User: The target is a type II toxin-antitoxin system PemK/MazF family toxin from Leuconostoc.

Target sequence: MLSIKQGSIAFIDAEPHAGKEYGGHDTTTGNIRRPVIVISGNDFNRVSGSFVMVFPITSQDKSRNPLAFPVLTNVQEGGIKGYIMATQILGYDFEARHGEVVGELDPGTTRKLAKIAQAMFK

Starting antibody Fv, with heavy (HC) and light (LC) chains each numbered sequentially: VH: EVQLVQSGAEVKKPGESLKISCKGSGYNFTSSYLGWVRQMPGKGLEWMGDIRPKLSKTYYSEKFKVQVTISADKSISTAYLQWSSLKASDTAMYYCARKGRYEFNALVYWGQGTLVTVSS VL: DIVMTQTPLSLSVTPGQPASISCRSSQSLVSSDGDEGLHWYLQKPGQSPQLLIYEVDNRFEGVPDRFSGSGSGTDFTLKISRVEAEDVGVYYCMQQLKSPETFGQGTKVEIK

Folding the sequences together gives this model.
Amino acid sequence: MLSIKQGSIAFIDAEPHAGKEYGGHDTTTGNIRRPVIVISGNDFNRVSGSFVMVFPITSQDKSRNPLAFPVLTNVQEGGIKGYIMATQILGYDFEARHGEVVGELDPGTTRKLAKIAQAMFK
Amino acid sequence: EVQLVQSGAEVKKPGESLKISCKGSGYNFTSSYLGWVRQMPGKGLEWMGDIRPKLSKTYYSEKFKVQVTISADKSISTAYLQWSSLKASDTAMYYCARKGRYEFNALVYWGQGTLVTVSS
Amino acid sequence: DIVMTQTPLSLSVTPGQPASISCRSSQSLVSSDGDEGLHWYLQKPGQSPQLLIYEVDNRFEGVPDRFSGSGSGTDFTLKISRVEAEDVGVYYCMQQLKSPETFGQGTKVEIK
Repeated sequence: MLSIKQGSIAFIDAEPHAGKEYGGHDTTTGNIRRPVIVISGNDFNRVSGSFVMVFPITSQDKSRNPLAFPVLTNVQEGGIKGYIMATQILGYDFEARHGEVVGELDPGTTRKLAKIAQAMFK
Repeated sequence: EVQLVQSGAEVKKPGESLKISCKGSGYNFTSSYLGWVRQMPGKGLEWMGDIRPKLSKTYYSEKFKVQVTISADKSISTAYLQWSSLKASDTAMYYCARKGRYEFNALVYWGQGTLVTVSS
Repeated sequence: DIVMTQTPLSLSVTPGQPASISCRSSQSLVSSDGDEGLHWYLQKPGQSPQLLIYEVDNRFEGVPDRFSGSGSGTDFTLKISRVEAEDVGVYYCMQQLKSPETFGQGTKVEIK
């Protein structure tokens, strides 16, 4: 099992969700898993126990959105292609959401996304 | 290499029970959903249901919910499709397929199929 | 249940020519976050189905770039820019928005 780090690529149960929050599709179809990037820092993740802050990943073409960042990466059992949506920072109980770390972004991309997350609070 | 190996063809009579299997290898069995798909002779594909082995949670098509039981044994990476009382109308090819996490639960890896023939 | 309707049901194509398959759903496949669970499969003669396209327009690993998907909402299309002999089989669209997950009835593609 990979440990949670800033920059970890993970899957979580994204239901329930509200409104325009990035979630799963529908609990009745069992399609509730969503890939995310852990953006909360390593010290926060360690102290909080199971809580993390994340940016969700979508498969939709978001090339025109300046806060959507393309991702194409090779992780366990395949890869992820899509957009990291820095339009939403979401807080999850990683264990309660059945979180599973499957990979890690390169440090440069991680630093870029962390700066964007900081900018949300300026 | 991800592989799904299904149990062999079955010839049965109406009223008999049957349990067919699907053994996964080359991936973490509990990390993704596994589904069952029926194909009647000369017909298209029908989703029957799936299982999330980590949580032992199943989803059934309402059409199949009372007809079959989907289960899994995580210790041997095997999923099952089971009938308590077969009917002639159950004659079909049955596929298991692993849902791909990165393909947003599309049915990515398919078993070779198990032909079930039910006739008197 | 969401009904998936494919047209045509059968298609005979000269090698090297394009082919286009339409899939229409009885209701919108757009989830609340904008994702669309519409996938395309090919079942070659005597084989298990194989994934071609997931989430409308994403080619699965190893699928040739002559295959492309498009559409949104209720209307979706699979295109093969130049049909080859190995593309023969039955093509299915599939939705995963609501239970039960459902396939279209299939489109048989043959070489003439």

Reply: All structures and binding effects discussed here are computed rather than measured.

User: Is HC Tyr27 to Leu, in CDR-H1, a favourable change for binding?

Reply: No, it is predicted to be highly unfavourable. The tyrosine rests against target Glu77, and with leucine the antibody cannot be placed reliably. The ring may support that contact or the loop's shape.

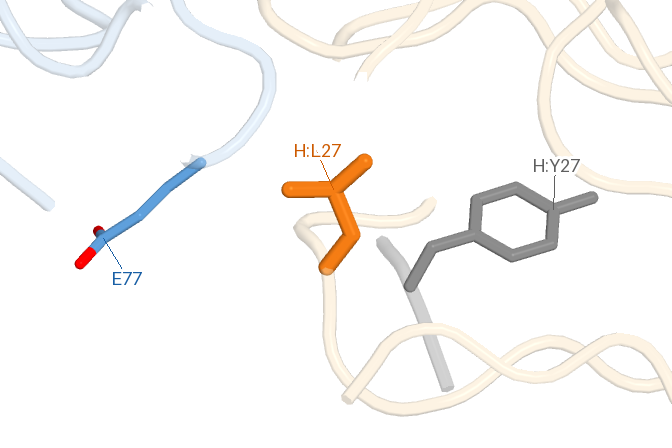
HC Tyr27 to Leu beside target Glu77, with the old side chain gray, the new one orange and the target blue. Dashes in these pictures mark polar contacts in a single prediction; the text counts only contacts that most of the models share.

User: Does LC Ser99 to Asn, in CDR-L3, bind more tightly than the starting design?

Reply: Yes, tighter binding is predicted. Serine touches only target Thr28, whereas the longer asparagine hydrogen-bonds to its backbone and also reaches target Thr29. HC Lys99 and LC Glu101 gain hydrogen bonds to target Asn31. This variant becomes the current lead.

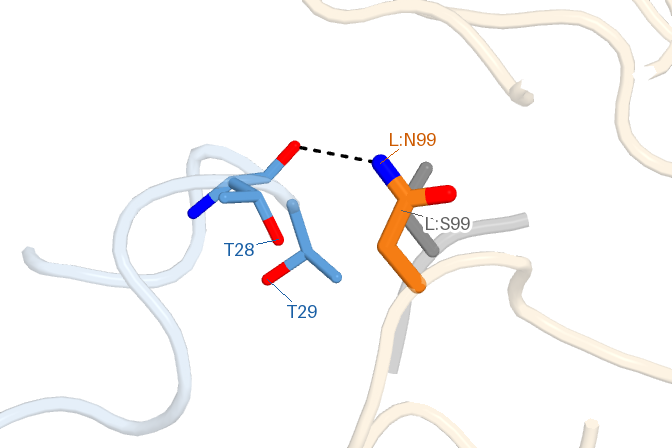
LC Ser99 to Asn with target Thr28 and Thr29.

User: Does the HC Arg101 to Tyr variant, in CDR-H3, lose affinity?

Reply: Yes, predicted affinity falls sharply. Tyrosine keeps the packing against target Phe11 and hydrogen-bonds to target Arg33 and Glu100, but gives up arginine's salt bridges to target Glu77 and Glu100. Neutral hydrogen bonds seem a poor substitute beside these two acids.

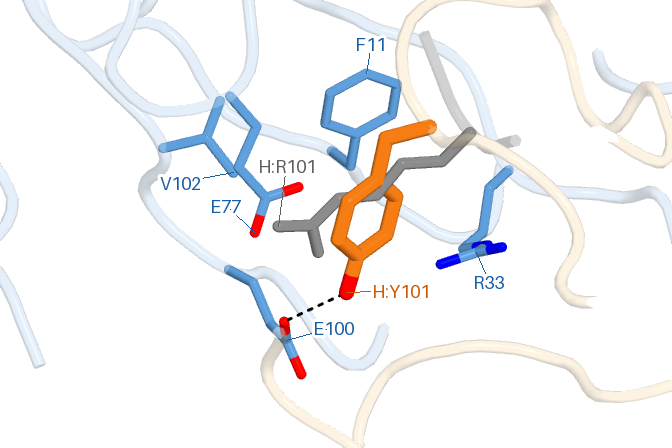
HC Arg101 to Tyr with target Phe11, Arg33, Glu77 and Glu100.

User: Does HC Arg52 to Ser, in CDR-H2, make the association less stable?

Reply: Yes, the modelled association is far less stable. Arginine forms a salt bridge with target Asp13, despite the like charge of target Arg33 nearby. Serine cannot form that bridge, a plausible cause, though the variant yields no dependable bound structure.

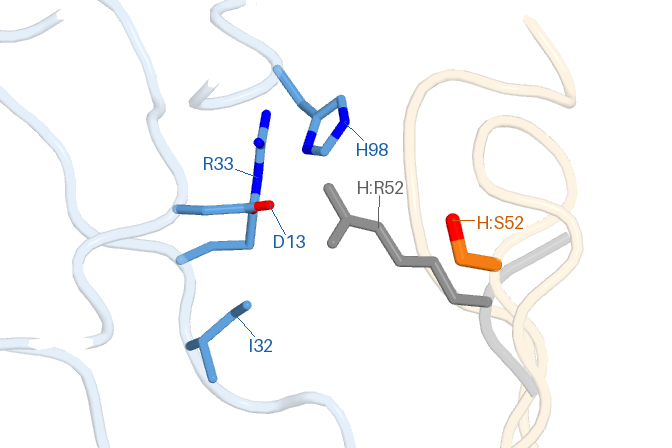
HC Arg52 to Ser with target Asp13 and Arg33.

User: Predict the consequence of HC Phe104 to His, in CDR-H3, for target engagement.

Reply: Engagement is expected to weaken. Phenylalanine lies against target Pro35, Thr58 and Ser59, while the smaller, more polar histidine only grazes target Ile32. Other contacts rearrange too, but this patch appears to prefer a nonpolar ring.

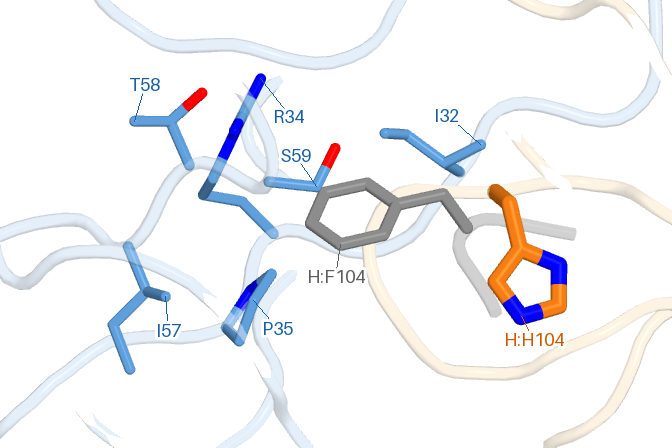
HC Phe104 to His with target Ile32, Pro35, Thr58 and Ser59.

User: How would you characterise the impact of LC Ser31 to Asp, in CDR-L1, on the bound state?

Reply: Its computed stability is about the same. Serine just brushes target His25, while aspartate hydrogen-bonds to it and forms a salt bridge with target Arg34. Hydrogen bonds lost by HC Ser31 and HC Lys99 may offset those gains. The mutation is not kept.

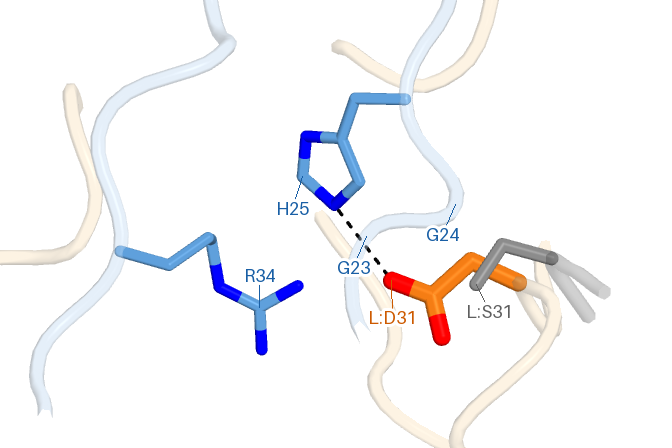
LC Ser31 to Asp with target Gly24, His25 and Arg34.

User: Is the neighbouring LC Ser32 to Asp a favourable change?

Reply: It is predicted to be neutral. Serine hydrogen-bonds to target His17 and the backbone of target Gly19, whereas aspartate makes only glancing contact. Those bonds apparently add little net stability. The current lead stands.

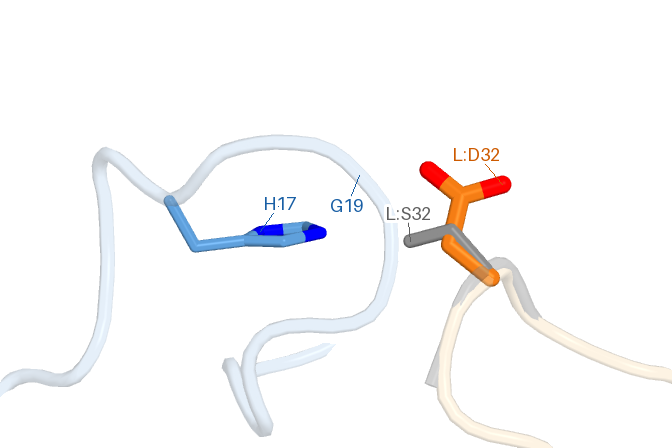
LC Ser32 to Asp with target His17 and Gly19.

User: Does HC Arg101 to Pro bind more tightly than the current lead?

Reply: No, it is predicted to bind less tightly. Proline still meets target Phe11 but loses both salt bridges, again suggesting that positive charge matters here. The contacts do not clearly explain why it costs less than tyrosine.

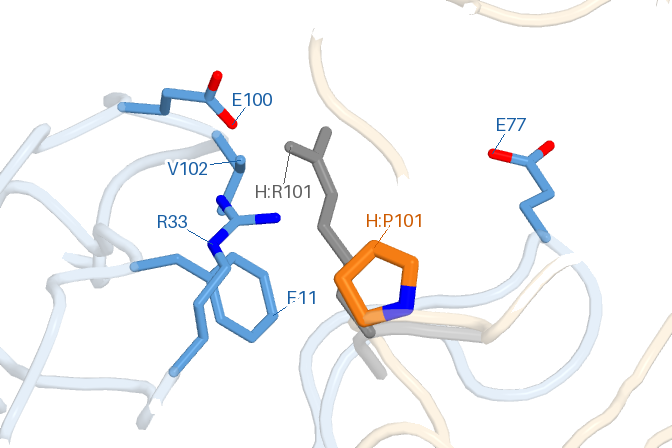
HC Arg101 to Pro with target Phe11, Glu77 and Glu100.

User: Does the HC Tyr102 to Phe variant, in CDR-H3, lose affinity?

Reply: No, predicted affinity is preserved. Both rings sit against target Phe11, Val75 and the stretch from Glu77 to Ile80, and phenylalanine also touches target Val102. The hydroxyl seems dispensable, but with no gain the current lead keeps tyrosine.

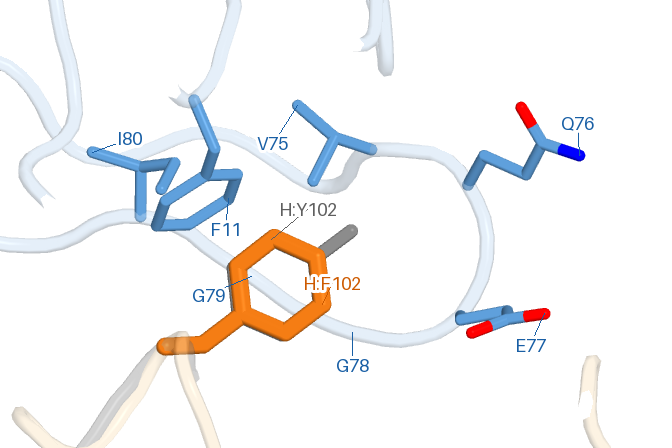
HC Tyr102 to Phe with target Phe11 and Val75 through Ile80.

User: Does HC Tyr59 to Leu, in CDR-H2, make the association less stable?

Reply: Yes, its computed stability drops. Tyrosine spans target Thr28, Thr29 and Gly30. Leucine reaches only the middle residue, and the antibody shifts on the target. A broad, flat ring probably covers this surface better than a branched chain.

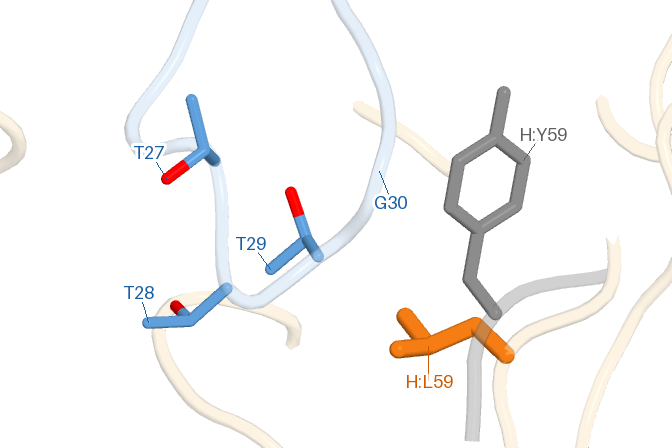
HC Tyr59 to Leu with target Thr28, Thr29 and Gly30.

User: What does HC Leu55 to Asp, also in CDR-H2, do to target engagement?

Reply: Much weaker engagement is predicted. Leucine packs against target His98, which aspartate hardly reaches, and HC Tyr33 loses its hydrogen bond to the backbone of target Gly30. Trading nonpolar contact for a charge with no good partner is the likely cost.

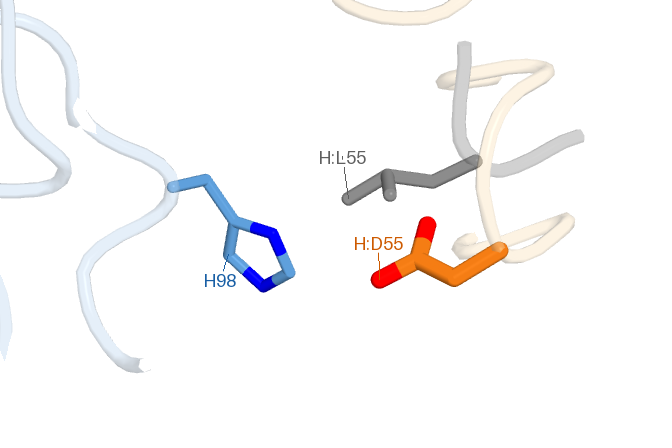
HC Leu55 to Asp with target His98.

User: How does HC Lys99 to Ser, in CDR-H3, affect the bound state?

Reply: The modelled bound state is greatly destabilised. Lysine hydrogen-bonds to target Asn31, and with serine no reliable binding arrangement emerges. That bond also disappears in the neutral LC Ser31 to Asp variant, so lysine's charge or its support of the loop may matter more.

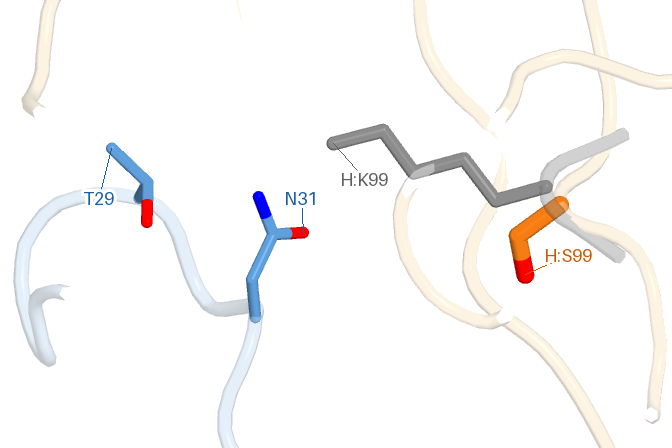
HC Lys99 to Ser laid onto the current lead's pose, with target Thr29 and Asn31.

User: Is HC Tyr102 to Ser a favourable change?

Reply: Yes, it is predicted to be highly favourable. The ring's broad packing gives way to a hydrogen bond with the backbone of target Gly79. HC Arg101 gains a bond to the backbone of target Gln76, and LC Asp35 to target Gln60. A small polar residue may let the loop settle closer to the target's main chain. This becomes the current lead, retaining LC Asn99.

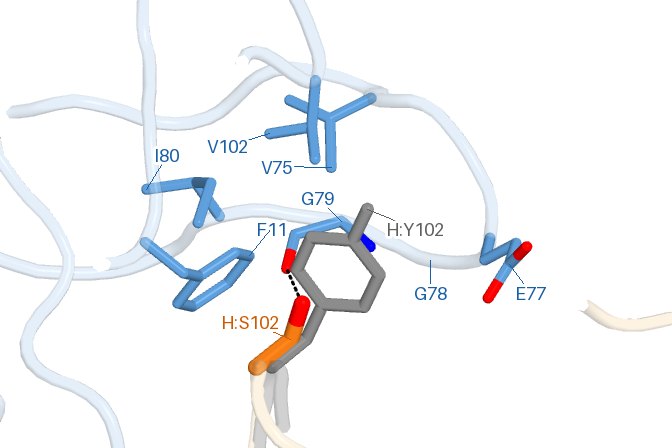
HC Tyr102 to Ser with target Phe11, Val75 and Glu77 through Ile80.

User: Does LC Gln96 to Arg, in CDR-L3, bind more tightly than the current lead?

Reply: Yes, the prediction is tighter binding. Glutamine only skims target Thr29, while arginine packs against target His25 and Ile32 and hydrogen-bonds to that histidine, as LC Asp33 now does too. Its longer reach probably fills unused space. The mutation joins the current lead.

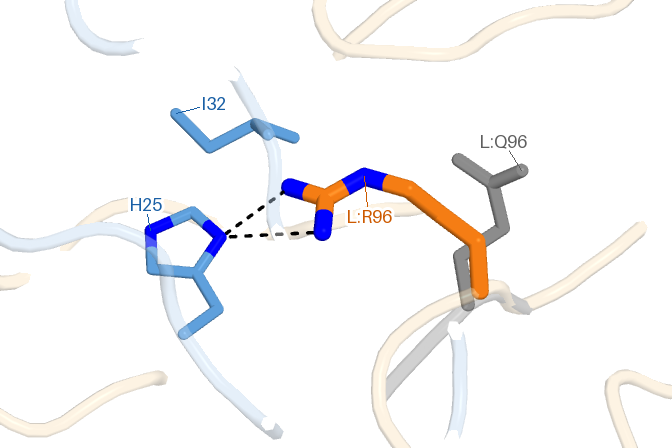
LC Gln96 to Arg with target His25 and Ile32.

User: Does the LC Asp33 to Lys variant, in CDR-L1, lose affinity?

Reply: Yes, a large loss is predicted. Aspartate forms a salt bridge with target Arg34 and hydrogen bonds with target Gly23, His25 and Gln60. Lysine bonds instead to the backbone of target Gly19 and Glu21, and LC Ser32 and LC Asp35 lose hydrogen bonds. Reversing the charge near the target's arginine probably disrupts this network.

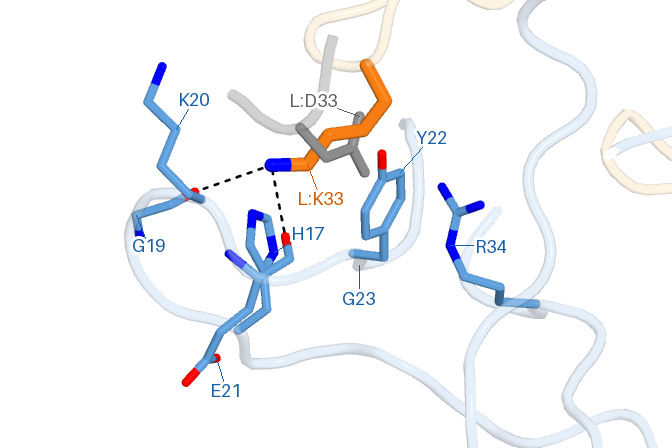
LC Asp33 to Lys with target Gly19, Glu21, Tyr22, Gly23 and Arg34.

User: Does HC Arg52 to Leu make the association less stable?

Reply: Yes, it is predicted to be far less stable. Leucine makes no lasting target contact, so the bridge to target Asp13 goes, and HC Tyr33 loses its hold on target Asn31. Since serine also fares badly, the position seems to need arginine's charge and reach.

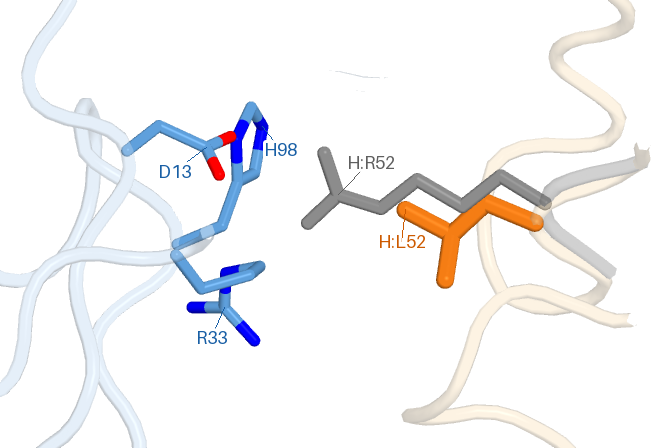
HC Arg52 to Leu with target Asp13, Arg33 and His98.

User: Predict the consequence of HC Ser102 to Arg for target engagement.

Reply: Weaker engagement is expected. Arginine still bonds to the backbone of target Gly79 and adds contacts with target Phe11, Glu77, Gly78 and Ile80, but HC Arg101 loses its bond to target Gln76. As with the aromatic rings, bulk here may hinder the loop's fit. Serine stays.

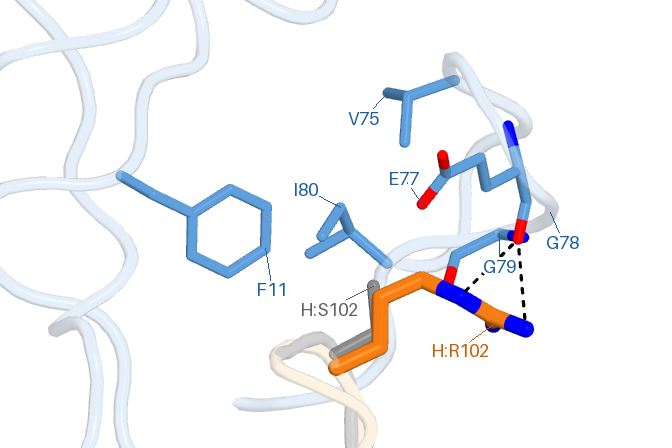
HC Ser102 to Arg with target Phe11 and Glu77 through Ile80.

User: Which design ranks best overall, and what does this target want from a binder?

Reply: The best combines LC Ser99 to Asn, HC Tyr102 to Ser and LC Gln96 to Arg, and is predicted to bind far better than the start.

Its sequence: VH: EVQLVQSGAEVKKPGESLKISCKGSGYNFTSSYLGWVRQMPGKGLEWMGDIRPKLSKTYYSEKFKVQVTISADKSISTAYLQWSSLKASDTAMYYCARKGRSEFNALVYWGQGTLVTVSS VL: DIVMTQTPLSLSVTPGQPASISCRSSQSLVSSDGDEGLHWYLQKPGQSPQLLIYEVDNRFEGVPDRFSGSGSGTDFTLKISRVEAEDVGVYYCMQRLKNPETFGQGTKVEIK

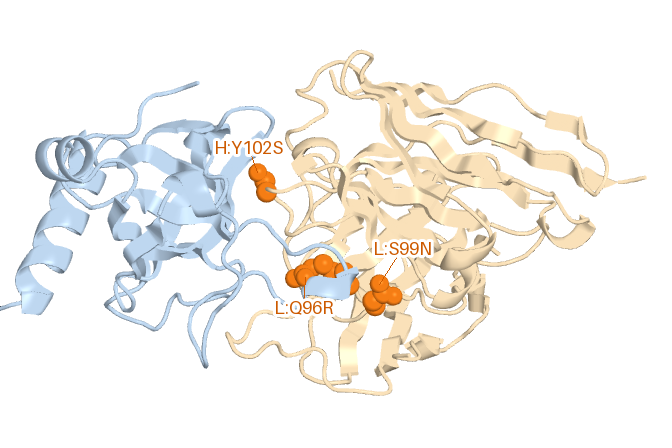
The final complex, with the target pale blue, the binder pale orange and side chains that differ from the start as orange spheres.

The predictions favour matched charges: HC Arg52 facing target Asp13, HC Arg101 facing target Glu77 and Glu100, and LC Asp33 facing target Arg34. They favour aromatic rings at HC positions 27, 59 and 104, nonpolar HC Leu55 against target His98, and keeping HC Lys99. The gains come from polar side chains of suitable length: small HC Ser102 and mid-sized LC Asn99 bonding to the target's backbone, and long LC Arg96 reaching target His25.

Aspartate is tolerated at LC position 31 or 32, without benefit. The predictions argue against removing or reversing the matched charges, shrinking those aromatic rings, placing an acid at HC position 55, or putting bulk at HC position 102, where larger residues touch more of the target yet rank below serine.